Client: The target is the RNase III domain of Helicobacter pylori ribonuclease 3. Its site is a largely helical, hydrophobic surface that includes several lysines.

Target sequence: YLTLEKALGYSFKDKRLLEQALTHKSCKLALNNERLEFLGDAVLGLVIGELLYHKFYQYDEGKLSKLRASIVSAHGFTKLAKAIALQDYLRVSSSEEISNGREKPSILSSAFEALMAGVYLEAG

Starting minibinder, 66 residues: RAFLAVRIMFGLRVAVEEMEDLEPEDIDAYHDAIAEYLADPGMSEAEFERLARRVRERIRERRARR

In silico complex, binder last:
Amino acid sequence: YLTLEKALGYSFKDKRLLEQALTHKSCKLALNNERLEFLGDAVLGLVIGELLYHKFYQYDEGKLSKLRASIVSAHGFTKLAKAIALQDYLRVSSSEEISNGREKPSILSSAFEALMAGVYLEAG
Amino acid sequence: RAFLAVRIMFGLRVAVEEMEDLEPEDIDAYHDAIAEYLADPGMSEAEFERLARRVRERIRERRARR
């Protein structure tokens, strides 16, 4: 995990939280990243929303909402996930491995949000 | 605090700070810049700030041709 944590600029104190963020629900384990993804979506939406609120004080709610959705998008987060080689750290089922699940945008973007939630829970 | 200081959050904050009135297609250029920053642990914050400004300038040039 050293390379991943260097790319993040954050070292997890509890590596089990990191492992949970990297565990896709297909593994059928007691802990997976679904609840962390839920939290990560909310945290990133809040942080980006606040930045946009201050930066684009002239935009109405509709424009702010569209801009936030474009920034905190699965497409965008997939690019960031690939940049830190997140696909190499994912835990997925044998079936997902066969279907190249580590490369699926939905799986990568979910793990990215879960990872940020893990950082938030420890660092925030 | 520490969450806001991680490299991903720094990248997102700088990108938002450089953004001007944008079309959705222009946001991809900022995601690409953040991806480049994250892929290179040796890139300094100052170097990324320069990269983000170059994205802004490329978008300005594209709009000026319209």

How should I read the comparisons?

Consultant: All structures and binding changes here are computed predictions, not experimental observations. Each variant is compared with the reference, the best design so far, beginning with this minibinder, which meets the target through two helices and nearby loops.

Client: What does V6L do, in the loop before helix 1?

Consultant: Predicted binding is essentially unchanged, so Val6 stays. The longer leucine trades target Tyr10 for Met116 and Val119, while binder Leu4 and Arg7 lose contacts, including a backbone hydrogen bond. The gains and losses may cancel.

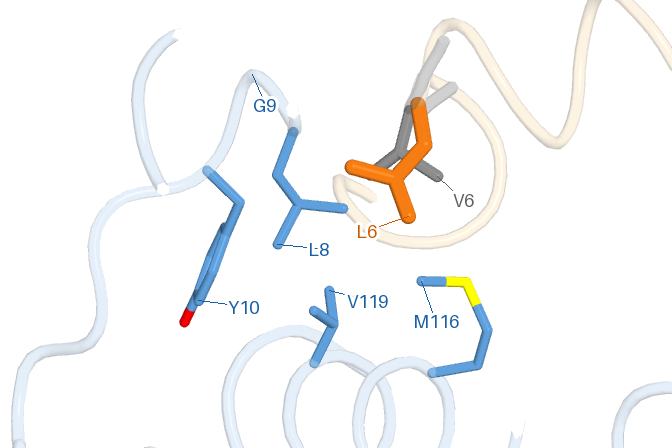
V6L, with the old side chain gray, the new one orange, and target residues, including Tyr10, Met116 and Val119, blue. Throughout, dashed lines are the polar contacts of just the one model drawn; the text goes by what most predictions agree on, which may be fewer bonds.

Client: And A39L, in helix 2?

Consultant: Predicted affinity is about the same, and the reference stands. Alanine only grazes target Ala83, whereas leucine rests against it, as binder Leu38 now does too. Binder Arg7 loses its packing against target Leu8, and the added hydrophobic contact brings no evident net benefit.

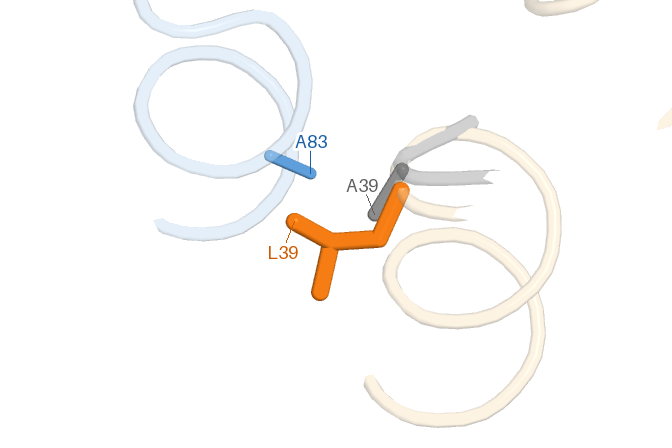
A39L beside target Ala83.

Client: What about R1S, at the amino terminus?

Consultant: Predicted binding is improved, and this variant becomes the reference. Arginine has no stable partner, and serine only brushes target Ala123. Elsewhere, binder Phe3 gains contact with target Ala123, and binder Leu22 with target Leu67. The benefit may be indirect, with a small, uncharged side chain letting the binder settle better.

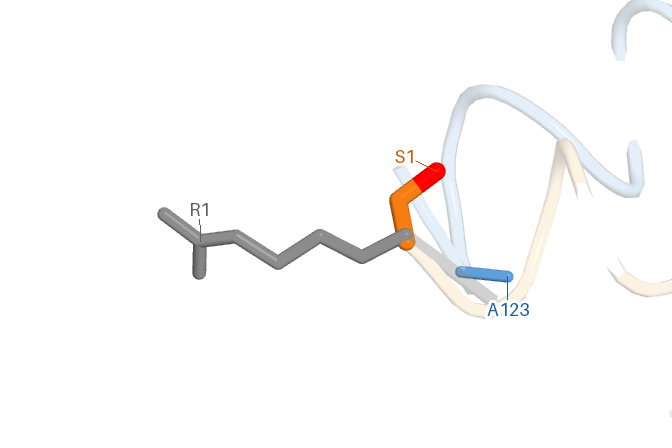
R1S near target Ala123.

Client: How does A35Y fare, in helix 2?

Consultant: It is predicted to bind far worse, so Ala35 stays. The alanine lies at the edge of contact with target Lys79, Leu80 and Ala83. A tyrosine ring may be too bulky for that space, but the variant cannot be placed reliably on the target, so its contacts are unknown.

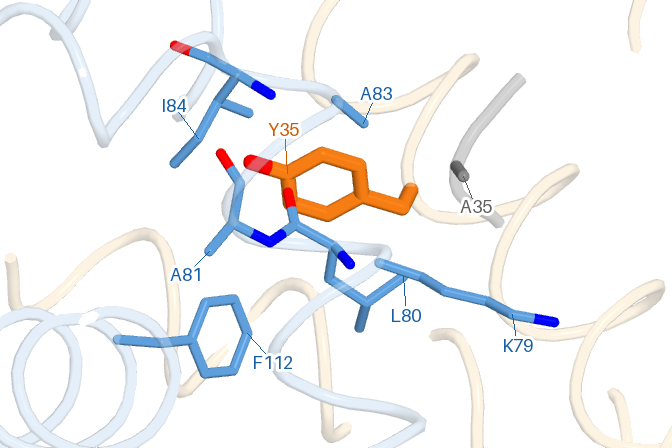
A35Y laid onto the reference pose, near target Lys79, Leu80 and Ala83.

Client: What happens with I8L, in helix 1?

Consultant: Predicted affinity decreases sharply, and the substitution is dropped. Isoleucine fits against target Leu8, Phe112 and Met116; leucine keeps only the latter two. Binder Phe3 also leaves target Val43 and Met116 for Leu8 and Gly9. Moving the side chain's branch point may disturb the neighbouring loop, even though hydrophobicity is preserved.

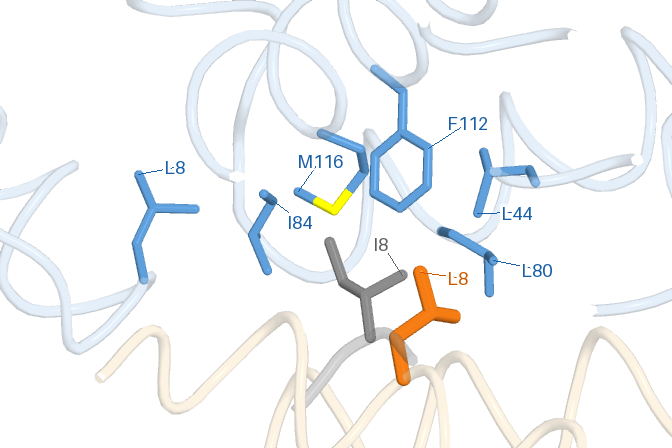
I8L among target Leu8, Phe112 and Met116.

Client: And M19L, in the loop after helix 1?

Consultant: Predicted binding is much weaker, so Met19 remains. The backbone hydrogen bond to target Lys55 survives, but the side chain exchanges target Ile71 for Phe56 and Leu67. Binder Phe3 again loses target Val43 and Met116. Flexible, unbranched methionine may reach Ile71 in a way leucine cannot.

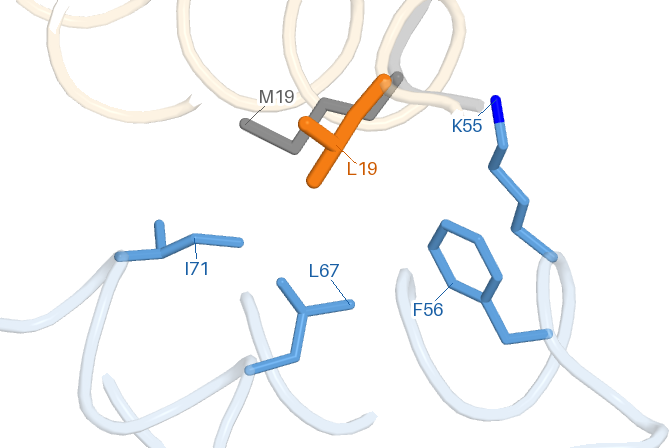
M19L with target Lys55, Phe56, Leu67 and Ile71.

Client: What does L22P do in that same loop?

Consultant: Predicted affinity increases, and the reference now carries R1S+L22P. Proline keeps leucine's contact with target Leu67 and adds Phe56. Its compact ring plausibly suits this hydrophobic patch, and its restricted backbone may steady the loop.

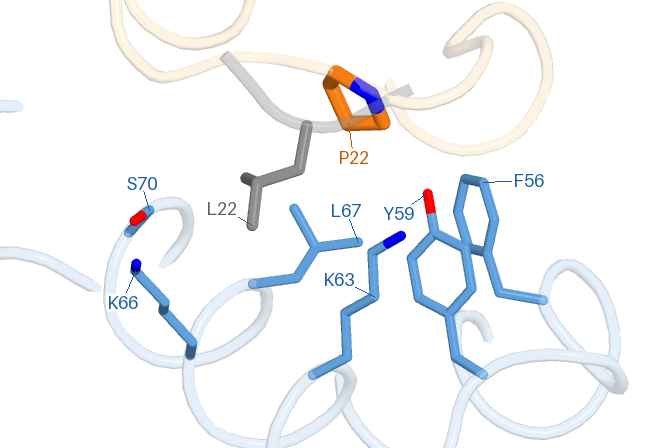
L22P with nearby target residues, including Phe56 and Leu67.

Client: How about its neighbour, with D21W?

Consultant: There is little change in predicted binding, so Asp21 is kept. Aspartate forms a hydrogen bond to target Tyr59, while tryptophan only skims Phe56 and Tyr59. That bond appears dispensable, and the large ring finds no snug fit.

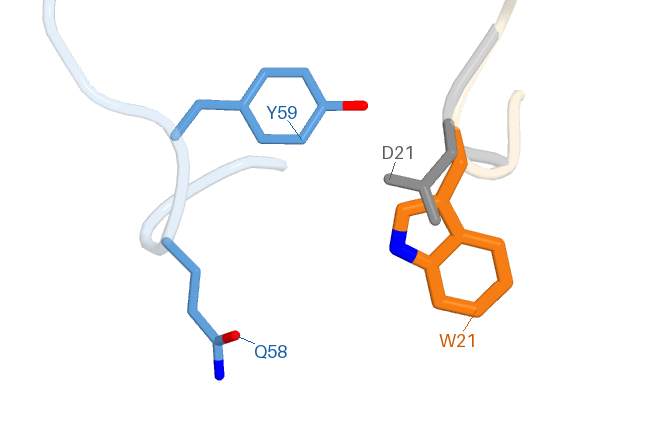
D21W beside target Gln58 and Tyr59.

Client: What comes of I27K, in helix 2?

Consultant: Predicted binding is greatly reduced, and Ile27 stays. Isoleucine nestles against target Leu67, Ser70 and Ile71. Lysine loses Ile71 and gains no salt bridge, so the likely cost is poorer packing plus an unpaired charge on a mostly nonpolar patch.

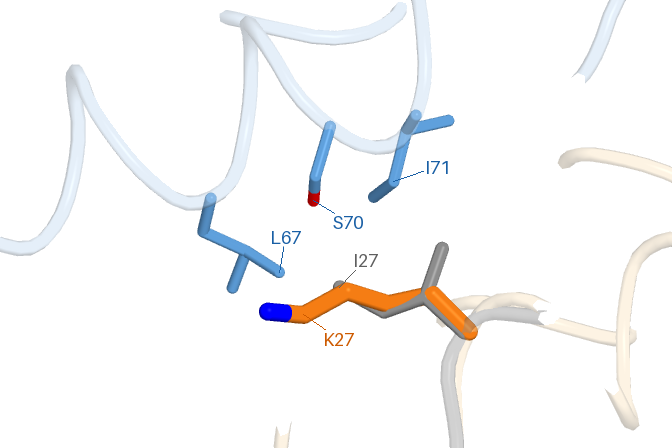
I27K with target Leu67, Ser70 and Ile71.

Client: And A2R, in the amino-terminal loop?

Consultant: It is predicted to bind about equally well, leaving the reference as it is. Both side chains contact target Ala123. Arginine also brings its positive charge near target Lys13, but any repulsion seems small or offset.

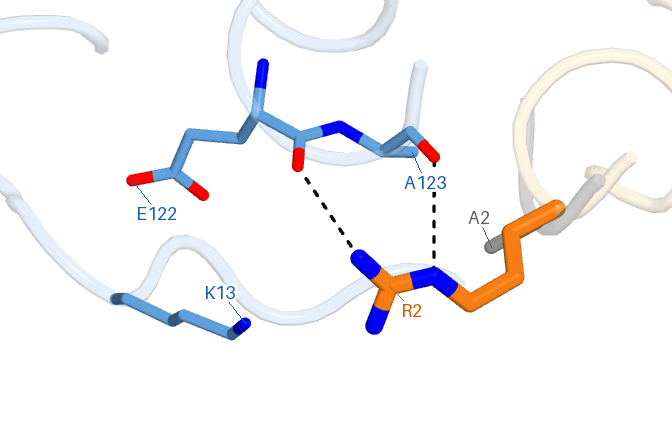
A2R near target Lys13, Glu122 and Ala123.

Client: What about V6P, further along that loop?

Consultant: Predicted affinity stays roughly level, and Val6 is retained. Proline contacts target Gly9 instead of Tyr10. Binder Phe3 loses target Val43 and Met116 but gains Val47, while binder Leu4 picks up target Leu44 and Met116. This repacking may compensate, which suggests that losing those Phe3 contacts need not be costly in itself.

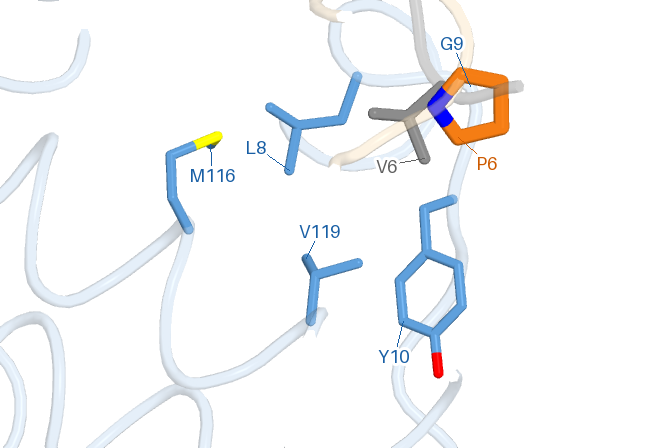
V6P with target Gly9, Tyr10 and Met116.

Client: How does E17N do, at the end of helix 1?

Consultant: Predicted binding is effectively unchanged, so Glu17 stays. Both residues hydrogen-bond to target Lys55 through their backbone, which probably explains why removing the side chain's charge matters little.

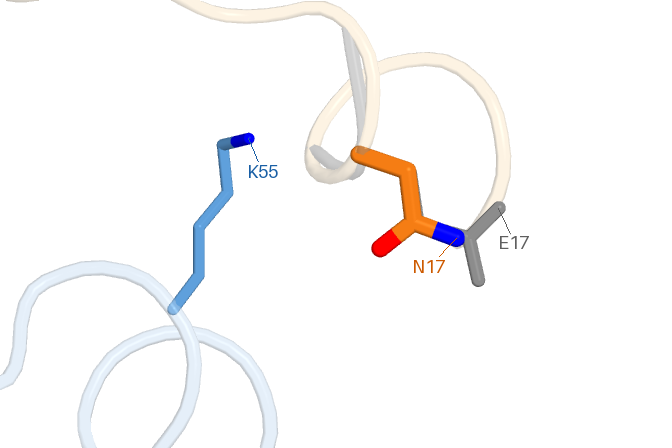
E17N beside target Lys55.

Client: What does I8G do, earlier in that helix?

Consultant: The variant is predicted to bind about as well as the reference, which keeps Ile8. Glycine gives up target Phe112 and Met116 and scarcely reaches target Leu8. Binder Ala2, Met9 and Leu12 also lose contacts, while binder Val6 gains target Met116. The contacts do not explain why removing the side chain is tolerated when leucine is so costly, but lost packing alone cannot account for I8L.

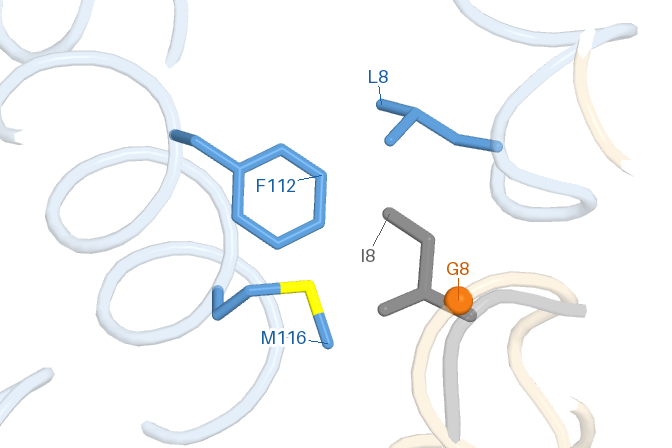
I8G among target Leu8, Phe112 and Met116.

Client: And E17D, back at the helix's end?

Consultant: Predicted affinity hardly moves, and the reference holds. Aspartate keeps the charge on a shorter side chain, and the backbone hydrogen bond to target Lys55 persists. As with asparagine, the backbone seems to do the work.

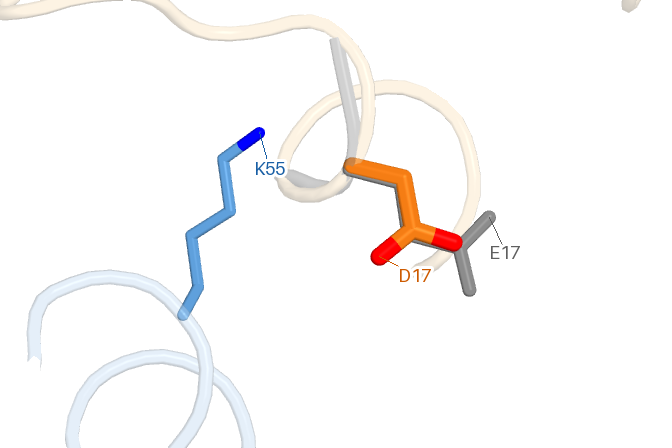
E17D beside target Lys55.

Client: What happens with L4M, in the amino-terminal loop?

Consultant: Predicted binding is similar, so Leu4 remains. Leucine and methionine both lie against target Val47, suggesting that either hydrophobic shape serves here.

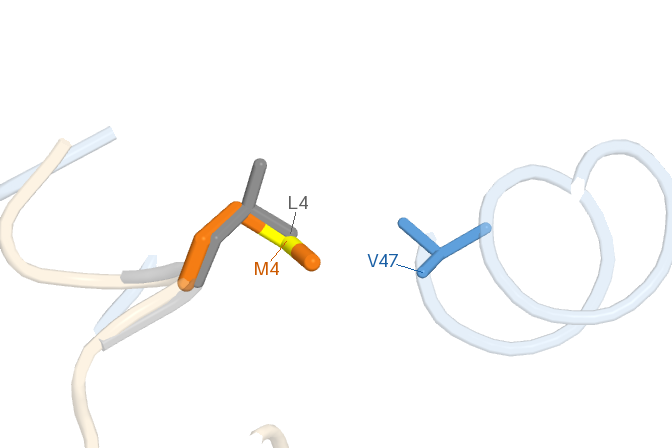
L4M beside target Val47.

Client: How about M9V, in helix 1?

Consultant: It leaves predicted affinity about the same and is not carried forward. Methionine packs against target Leu44, Val47 and Met116, whereas the shorter valine only grazes the latter two. Binder Leu4 and Val6 also lose target Val47 and Tyr10, respectively. The contacts give no clear reason why these losses are tolerated.

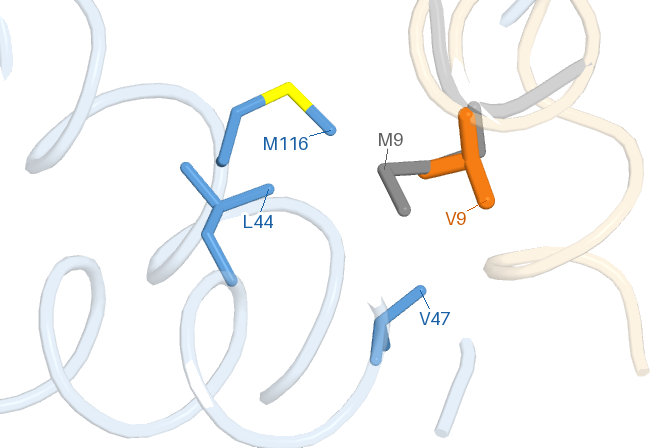
M9V with target Leu44, Val47 and Met116.

Client: Which design is best overall?

Consultant: R1S+L22P, whose predicted binding is much stronger than the starting design's.

Its sequence: SAFLAVRIMFGLRVAVEEMEDPEPEDIDAYHDAIAEYLADPGMSEAEFERLARRVRERIRERRARR

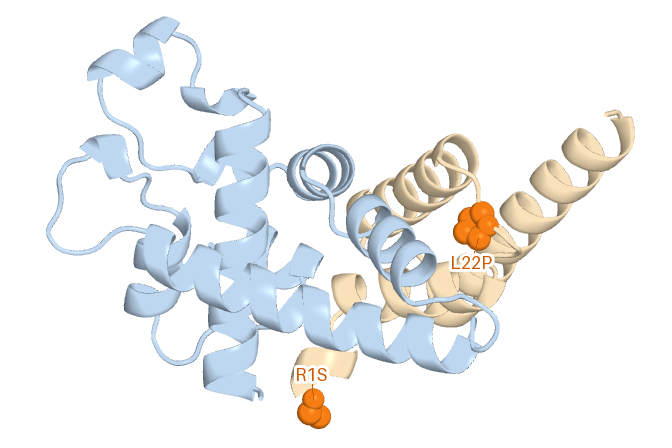
The whole final complex, with the target pale blue, the binder pale orange and the R1S+L22P side chains as orange spheres.

Client: So what does this target want from a binder?

Consultant: The predictions favor well-fitted hydrophobic side chains against target Phe56, Leu67 and Ile71: methionine at binder position 19, proline at 22 and isoleucine at 27. They also favor serine over arginine at position 1, and small alanine over tyrosine at 35.

In the modelled interface, binder Phe3, Ile8 and Met9 cover the patch around target Met116, and binder Ile34 and Leu38 cover target Leu80. Binder Arg7 and His31 hydrogen-bond to the target backbone, while the acidic Asp28 and Asp32 pair with target Lys79. Of these binder positions, only 8 and 9 are varied, and each tolerates a smaller residue, so a contact is not necessarily a requirement. Positions 2, 4, 6, 17, 21 and 39 accept the alternatives tried without predicted gain.

The predictions argue against a bulky ring at binder position 35, a positive charge at 27, and leucine at 8 or 19, however conservative those two substitutions look.